The target is the N-terminal domain protein of the ATP synthase F1 delta/epsilon subunit family, from an unclassified Candidatus Bipolaricaulota. The binder is a 124-residue nanobody.

Target sequence: MDVRLIAADREVFSGEAKALYARGVEGWFGILPGHAPAAFALEDAPLRVVTDSGERTFQVKAGVVHVRRDGVVILADEVSQGA

Starting nanobody: QVQLVESGGGLVQAGDSLRVSCAGSGFIFRRYVMGWFRQAPGKEREFVASIFGTSYTDYADSVRGRFTISRDNAESMMYLQMNSLKPEDTAVYYCAAVSLSAASFETPEEYAYWGQGTQVTVSS

Predicted complex (target, then binder):
Amino acid sequence: MDVRLIAADREVFSGEAKALYARGVEGWFGILPGHAPAAFALEDAPLRVVTDSGERTFQVKAGVVHVRRDGVVILADEVSQGA
Amino acid sequence: QVQLVESGGGLVQAGDSLRVSCAGSGFIFRRYVMGWFRQAPGKEREFVASIFGTSYTDYADSVRGRFTISRDNAESMMYLQMNSLKPEDTAVYYCAAVSLSAASFETPEEYAYWGQGTQVTVSS
Repeated sequence: MDVRLIAADREVFSGEAKALYARGVEGWFGILPGHAPAAFALEDAPLRVVTDSGERTFQVKAGVVHVRRDGVVILADEVSQGA
Repeated sequence: QVQLVESGGGLVQAGDSLRVSCAGSGFIFRRYVMGWFRQAPGKEREFVASIFGTSYTDYADSVRGRFTISRDNAESMMYLQMNSLKPEDTAVYYCAAVSLSAASFETPEEYAYWGQGTQVTVSS
């Protein structure tokens, strides 16, 4: 599935992923290929993007995951890698 | 209190370019999706373009390739560069703002804040 992670100041990640794991208001959740369209508000917590080449972790502030038919878009005020 | 103020509308001829602007105040500008909508006489308000950050943009098919949305978060400004204008682009252009959690950025009913509009008239 195609994933774009976009902060207010830049696009932080764009690529294919096997899975996305994040913490929403109701707890941790995962997005896999074929997930139905939806939107999820995120807690300030790690966002994990699993690719063929490994796992990337991002710290996301004030973010929302939008699951669309053509891919997944994560919009956030701030994003940092690691930590 | 949130305010959105459009400017830059006017009368131009078909094929001309025009740039309209929107000044935002009373909210954290960079945290919102900003949009342009337009309404021609006797028609429904329709989506033109939306933007989050500097690179997450979308356009109505009728303006794609001709119009460019942009924003300056430091100045709390949004812009619409309209090139190759046609008479059918004649409308009142509205600036609007919506939360990142909205179900759609193309649906006017999702937008919480609206400007008063600026008239763009394209003569043949």

The site lies mostly on the target's strands. It includes the hydrophobic I6, V64, V73 and L75, the polar or charged R4, E11, H66, R68, D77 and E78, and a loop carrying A8 and D9. Numbering runs sequentially along each chain and follows no antibody scheme. Every structure and binding outcome here comes from prediction, and none from measurement.

## S55->V and Y56->R

Problem: In the binder's CDR2, S55 grazes target R4 and E11, while Y56 rests on target I6, V73 and L75 and hydrogen-bonds to R68. Does the variant with S55->V and Y56->R lose predicted affinity?

Solution: Yes, much predicted affinity is lost, and no reliable pose emerges. A charge probably suits that hydrophobic patch poorly, though valine may share the blame. The starting design remains the incumbent, our best so far.

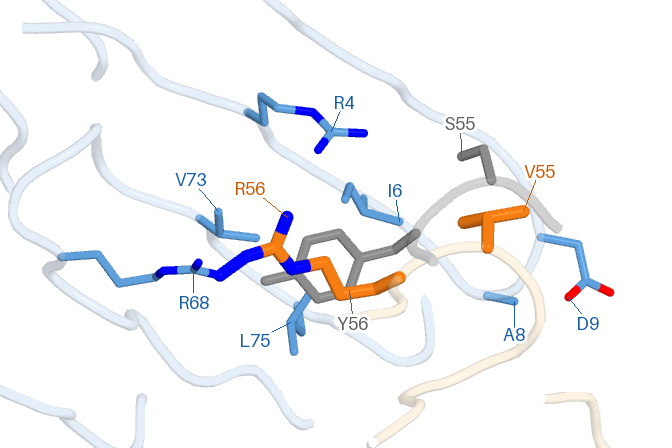
Y56->R and S55->V near target I6, R68, V73 and L75, with old side chains gray, new ones orange and target residues blue. Throughout, dashed lines are the polar contacts of just the one model drawn; some don't hold up in repeat predictions, and the text doesn't count them.

## S55->K and S101->T

Problem: Binder S55 skims target R4 and E11, and S101 in CDR3 skims target V64. Could you tell me whether S55->K with S101->T improves predicted affinity?

Solution: No, predicted affinity drops. K55 finds no lasting partner, and T101 only brushes target G63 and V64. Binder R30 loses its salt bridge to target E78, and binder L100 its backbone hydrogen bond to target H66, which may explain the decline.

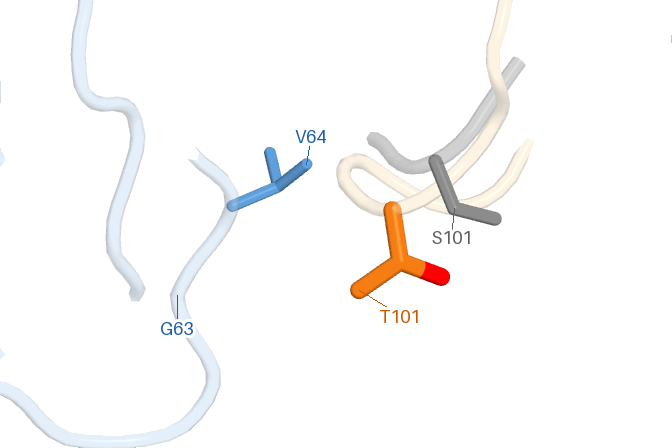
S101->T beside target G63 and V64.

## R30->I and Y56->F

Problem: R30 in CDR1 lies against target A8 and forms salt bridges with D77 and E78. Binder Y56 covers target I6, V73 and L75 and bonds to R68. Should we expect R30->I with Y56->F to leave binding intact, or change it?

Solution: Change it, much for the worse, in a prediction that cannot place the binder confidently. Isoleucine cannot form salt bridges and phenylalanine lacks the hydroxyl, so either could be responsible.

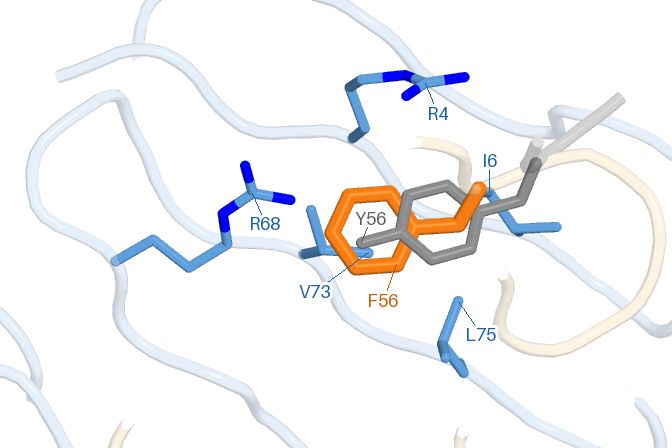
Y56->F among target I6, R68, V73 and L75.

## G53->I and F105->Y

Problem: G53 in CDR2 lightly touches target A7 and A8, and F105 in CDR3 presses on target H66 and L75. Does the variant with G53->I and F105->Y lose predicted affinity?

Solution: Yes, predicted affinity falls steeply, with no dependable pose. Both changes add atoms at the interface, so crowding is plausible.

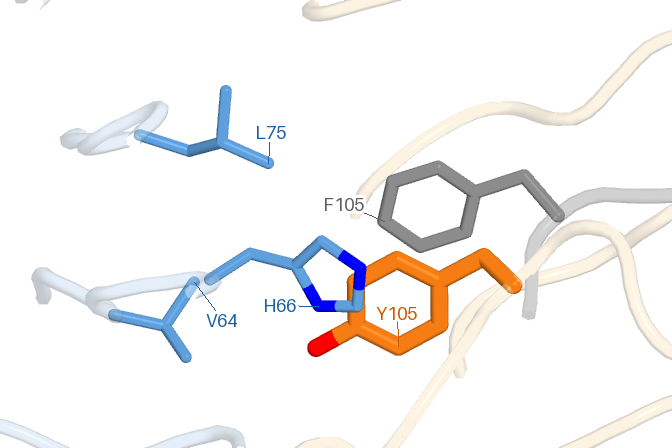
F105->Y near target V64, H66 and L75.

## F52->I and S55->R

Problem: F52 in CDR2 spans target I6, A7, A8, L75 and A76, while binder S55 just reaches target R4 and E11. Can anyone say whether F52->I with S55->R improves modelled affinity?

Solution: No, modelled affinity drops sharply, and the pose is uncertain. Isoleucine may fail to cover what the flat ring covers, although arginine's part is unknown.

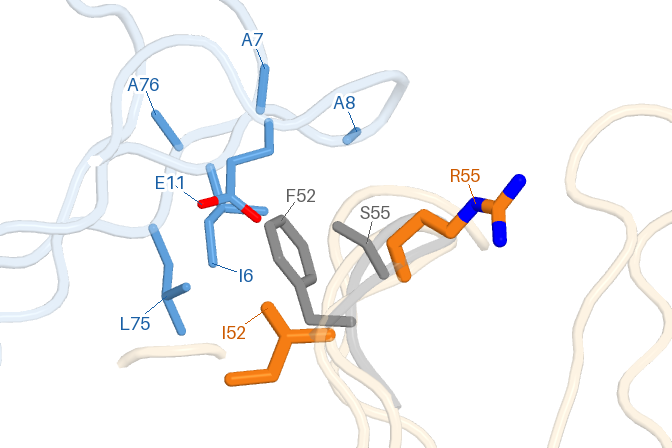
F52->I and S55->R, laid onto the incumbent's pose, near target I6, A8, E11 and L75.

## S55->N and F105->N

Problem: Binder S55 grazes target R4 and E11, and binder F105 leans on target H66 and L75. Should we expect S55->N with F105->N to leave binding intact?

Solution: Expect far weaker binding, with no convincing placement. A small polar amide is probably a poor substitute for a ring against target L75, but neither change is tested alone.

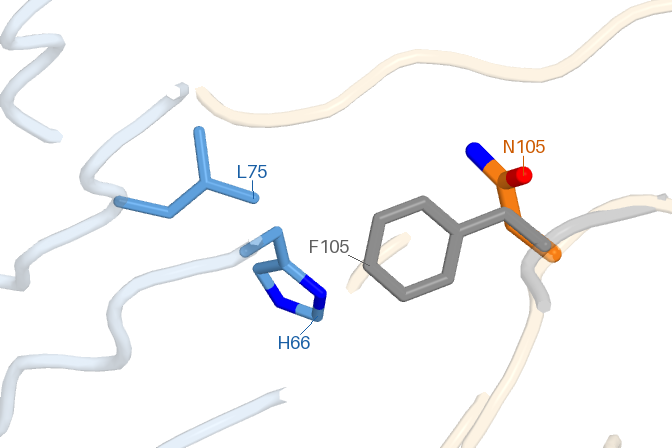
F105->N, laid onto the incumbent's pose, beside target H66 and L75.

## S101->T and A102->G

Problem: In CDR3, S101 brushes target V64 and A102 brushes target H66. Does the variant with S101->T and A102->G lose computed affinity?

Solution: Yes, computed affinity is lost. Both light contacts persist, but binder L100's backbone bond to target H66 disappears. Both variants with T101 so far lose this bond, suggesting that the branched side chain disturbs the loop.

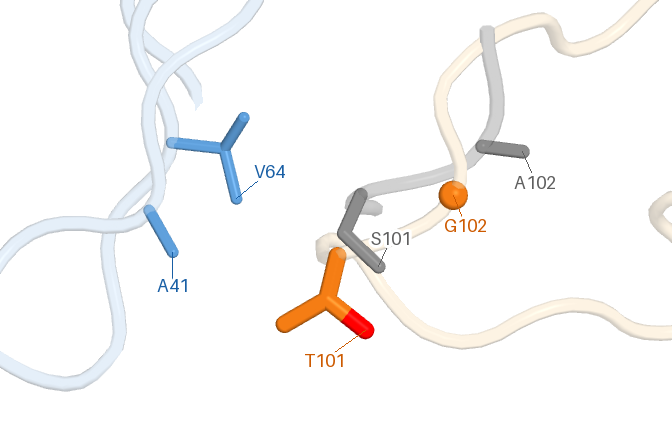
S101->T and A102->G with target A41 and V64.

## S55->L and L100->M

Problem: Binder S55 skims target R4 and E11. L100 in CDR3 sits on target V64 and L75, its backbone bonded to H66. Would you tell me whether S55->L with L100->M improves predicted affinity?

Solution: No, predicted affinity drops. L55 meets target R10 and E11, M100 trades target V64 for A62, and binder T54 gains a backbone bond with target A8. However, binder R30 and F52 both come off A8, and R30 loses target E78. Those losses seem to outweigh the gains.

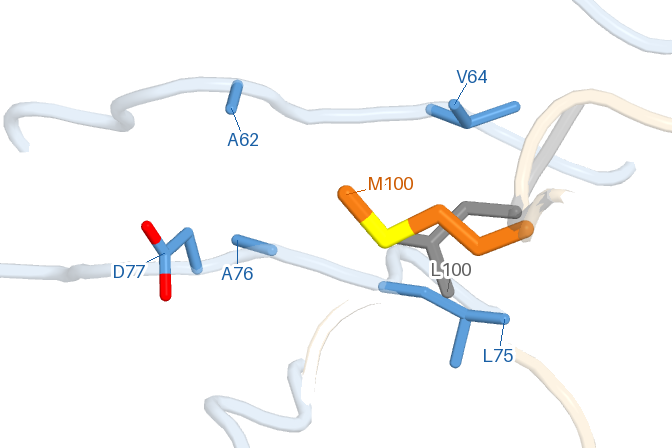
L100->M among target A62, V64 and L75.

## G53->F and T54->S

Problem: In CDR2, G53 grazes target A7 and A8, and T54 grazes target A8 and D9. Should we expect G53->F with T54->S to preserve binding, or change it?

Solution: Change it: predicted binding is far worse, with no trustworthy pose. There may be no room for a ring so near the target's loop.

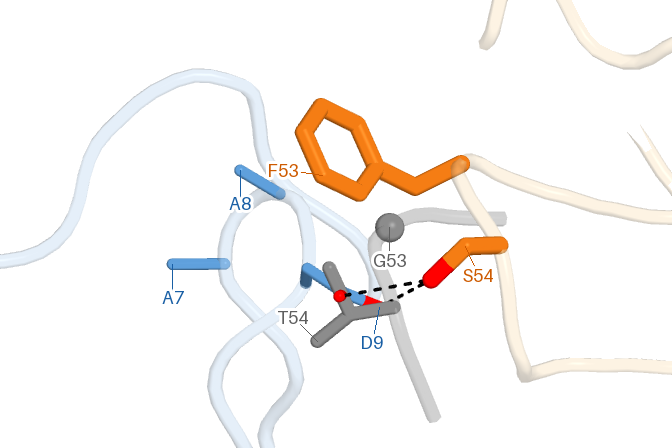
G53->F and T54->S beside target A7, A8 and D9.

## S55->T and Y56->F

Problem: Binder S55 hardly meets target R4 and E11, while Y56 lies on target I6, V73 and L75 and bonds to R68. Does the variant with S55->T and Y56->F lose predicted affinity?

Solution: No, it gains predicted affinity and becomes the incumbent. T55 hydrogen-bonds to target E11 and, through its backbone, to R4. F56 gives up the R68 bond but keeps the hydrophobic patch. Threonine's methyl may hold its hydroxyl in a useful orientation. Since F56 is tolerated here, suspicion for the earlier loss shifts toward R30->I.

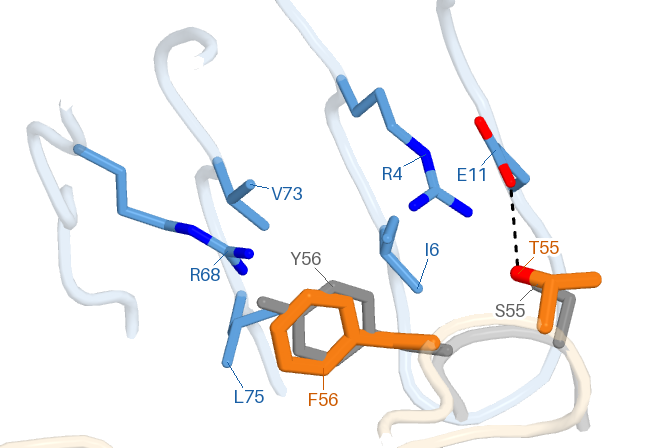
Y56->F and S55->T with target R4, I6, E11, V73 and L75.

## R31->H and L100->I

Problem: R31 in CDR1 lies against target D77 in a salt bridge. Binder L100 contacts target V64 and L75 and bonds to H66. I'd be obliged if you could say whether R31->H with L100->I improves modelled affinity.

Solution: No, modelled affinity plunges, leaving the pose in doubt. Shorter, mostly neutral histidine probably forfeits the salt bridge, and isoleucine's branching may fit CDR3 badly.

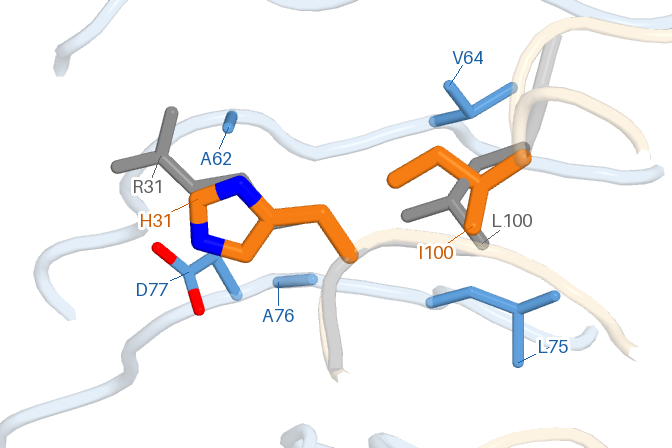
L100->I and R31->H, laid onto the incumbent's pose, near target V64, L75 and D77.

## F52->L and G53->K

Problem: Binder F52 covers target I6, A7, A8, L75 and A76, and its neighbor G53 skims A7 and A8. Should we expect F52->L with G53->K to leave binding intact?

Solution: No, predicted binding worsens greatly, and no clear pose forms. Losing the ring, crowding the glycine's place, or both could account for it.

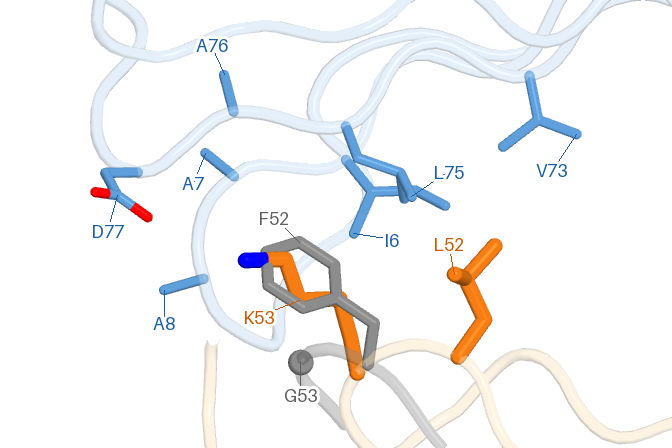
F52->L and G53->K near target I6, A7, A8, L75 and A76.

## F52->Y and D58->E

Problem: Binder F52 occupies that same surface, from target I6 across to A76, while D58 in CDR2 has no steady partner. Does the variant with F52->Y and D58->E lose computed affinity?

Solution: No, it gains computed affinity, and both changes join the incumbent. Y52 stays on target A8, L75 and A76 and hydrogen-bonds to A76's backbone. E58 forms a salt bridge with target R68, probably thanks to its longer reach. Either new bond could supply the gain.

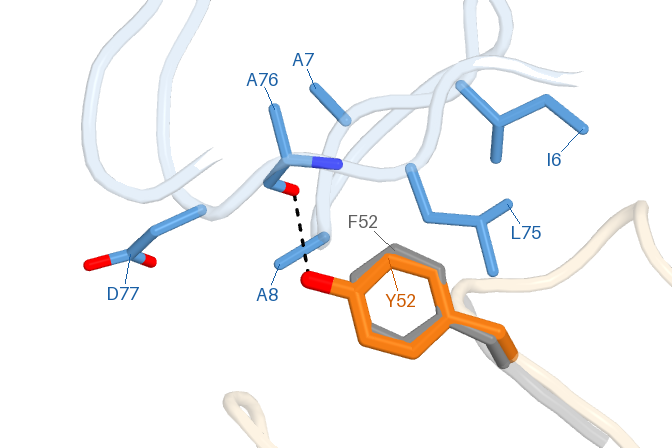
F52->Y among target A8, L75 and A76.

## G53->P and F105->L

Problem: Binder G53 brushes target A7 and A8, and binder F105 rests on target H66 and L75. Could you tell me whether G53->P with F105->L improves predicted affinity?

Solution: No, predicted affinity drops and the pose shifts. P53 makes no lasting contact, and L105 keeps only H66. Binder Y52 now bonds to target H66 and R68, but binder R30 loses target A8 and D77, and R31 no longer lies against D77. CDR1's loosened hold is a likely cost.

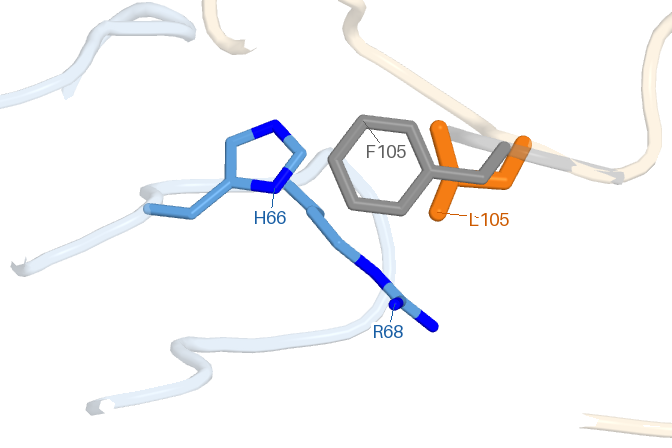
F105->L beside target H66 and R68, with the old binder laid onto the new pose.

## F56->I and S101->T

Problem: Binder F56 covers target I6, V73 and L75, and binder S101 grazes target V64 and H66. Should we expect F56->I with S101->T to leave binding intact, or change it?

Solution: Change it, with far weaker predicted binding and no settled pose. Hydrophobicity without a ring may be insufficient at position 56, though T101 is already suspect.

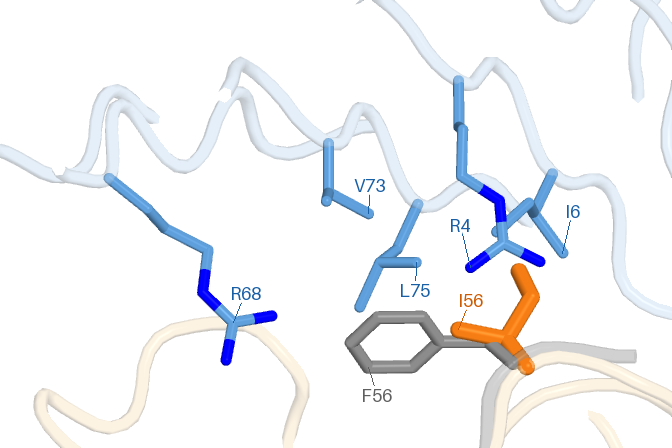
F56->I, laid onto the incumbent's pose, near target I6, V73 and L75.

## Y52->R and S101->A

Problem: Binder Y52 sits on target A8, L75 and A76, bonding to A76's backbone. Binder S101 skims target V64 and H66. Does the variant with Y52->R and S101->A lose modelled affinity?

Solution: Yes, the modelled loss is large and the placement unreliable. Flexible, charged arginine probably replaces the ring poorly on this nonpolar surface, and serine's lost hydroxyl may also matter.

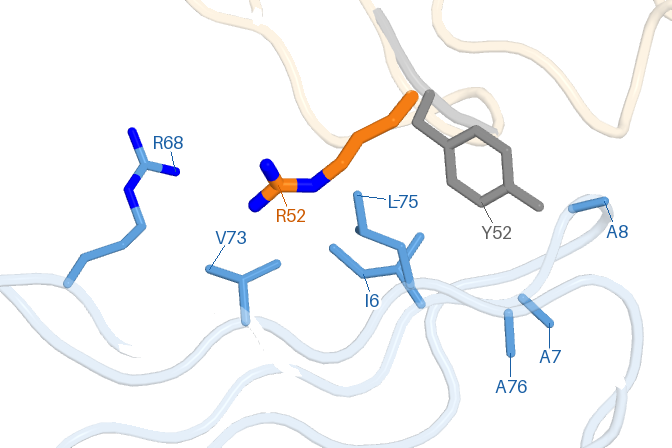
Y52->R, laid onto the incumbent's pose, near target A8, L75 and A76.

## I28->T and T54->I

Problem: I28 in CDR1 makes no consistent target contact, and binder T54 lightly touches target A8 and D9. Can anyone say whether I28->T with T54->I improves predicted affinity?

Solution: Yes, predicted affinity improves, making this variant the incumbent. T28 still has no steady partner, and I54 still only grazes A8 and D9. The contacts do not explain the gain.

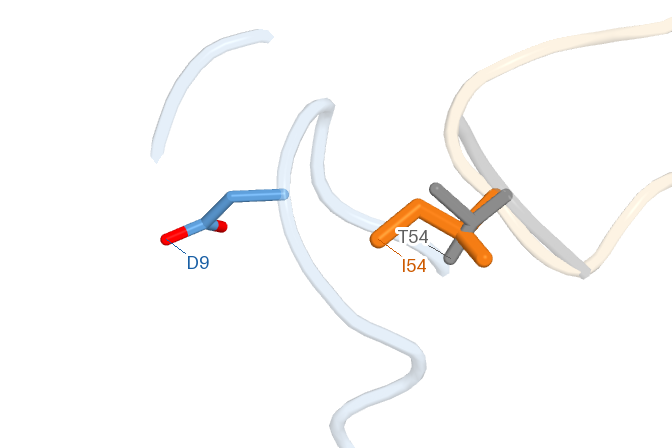
T54->I beside target D9.

## Y52->V and S101->I

Problem: Binder Y52 holds target A8, L75 and A76, and binder S101 just reaches target V64 and H66. Should we expect Y52->V with S101->I to preserve binding?

Solution: Expect much weaker binding, with no credible pose. Valine offers neither ring nor hydroxyl, a likely handicap, and isoleucine may disturb CDR3.

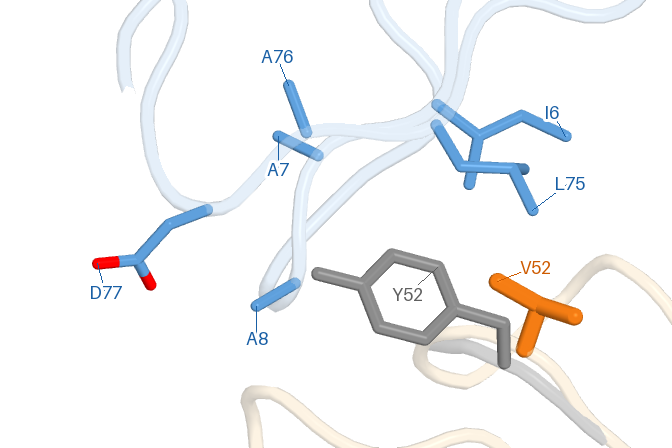
Y52->V, laid onto the incumbent's pose, near target A8, L75 and A76.

## G53->S and T55->I

Problem: Binder G53 skims target A7 and A8. Binder T55 rests on target E11 and hydrogen-bonds to it and to R4. Does the variant with G53->S and T55->I lose predicted affinity?

Solution: Yes, predicted affinity falls heavily despite new contacts. S53 meets target A8 and D9 and bonds to A8's backbone. I55 keeps the R4 bond and spreads over target I6, D9, R10 and E11, but loses the E11 hydrogen bond. Binder Y52 stops pressing on target A76, and framework N73 loses its bond to target A8's backbone. The added bulk seems to displace better interactions.

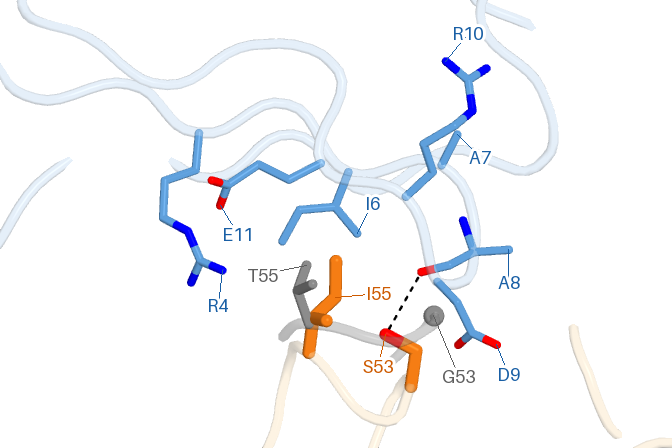
T55->I and G53->S with target R4, A8, D9, R10 and E11.

## What this target wants

The best design carries I28->T, F52->Y, T54->I, S55->T, Y56->F and D58->E. It has a confidently modelled interface and is predicted to bind far better than the start.

Final nanobody: QVQLVESGGGLVQAGDSLRVSCAGSGFTFRRYVMGWFRQAPGKEREFVASIYGITFTEYADSVRGRFTISRDNAESMMYLQMNSLKPEDTAVYYCAAVSLSAASFETPEEYAYWGQGTQVTVSS

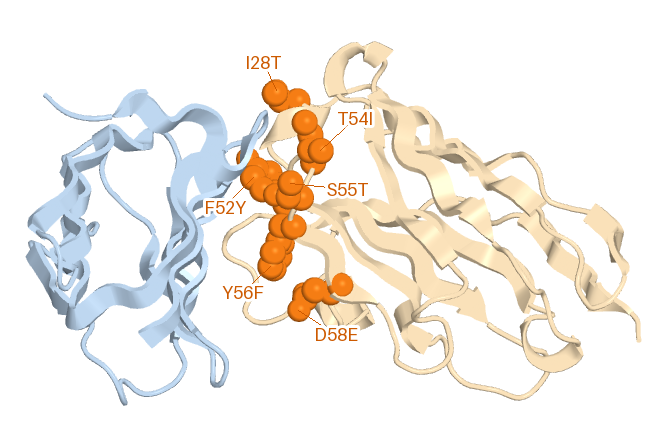
The final complex, with the target pale blue, the binder pale orange and side chains that differ from the start as orange spheres.

Because changes always come in pairs, each position's preference is an inference. The predictions favor an aromatic center on the binder: tyrosine at 52, bonded to target A76's backbone, and phenylalanine at 56, over target I6, V73 and L75. In CDR3, they favor keeping L100 against target V64 and L75, its backbone bonded to H66, and F105 against H66 and L75.

Around that center, they favor matched polar partners: binder R30 and R31 for target D77, binder T55 for target R4 and E11, binder E58 for target R68, and framework N73 for target A8's backbone.

They disfavor removing the rings at binder positions 52, 56 and 105, and every variant replacing binder G53 or S101 fares worse, although those residues scarcely touch the target. Extra contacts bring no predicted benefit here when they pull binder R30 off target A8.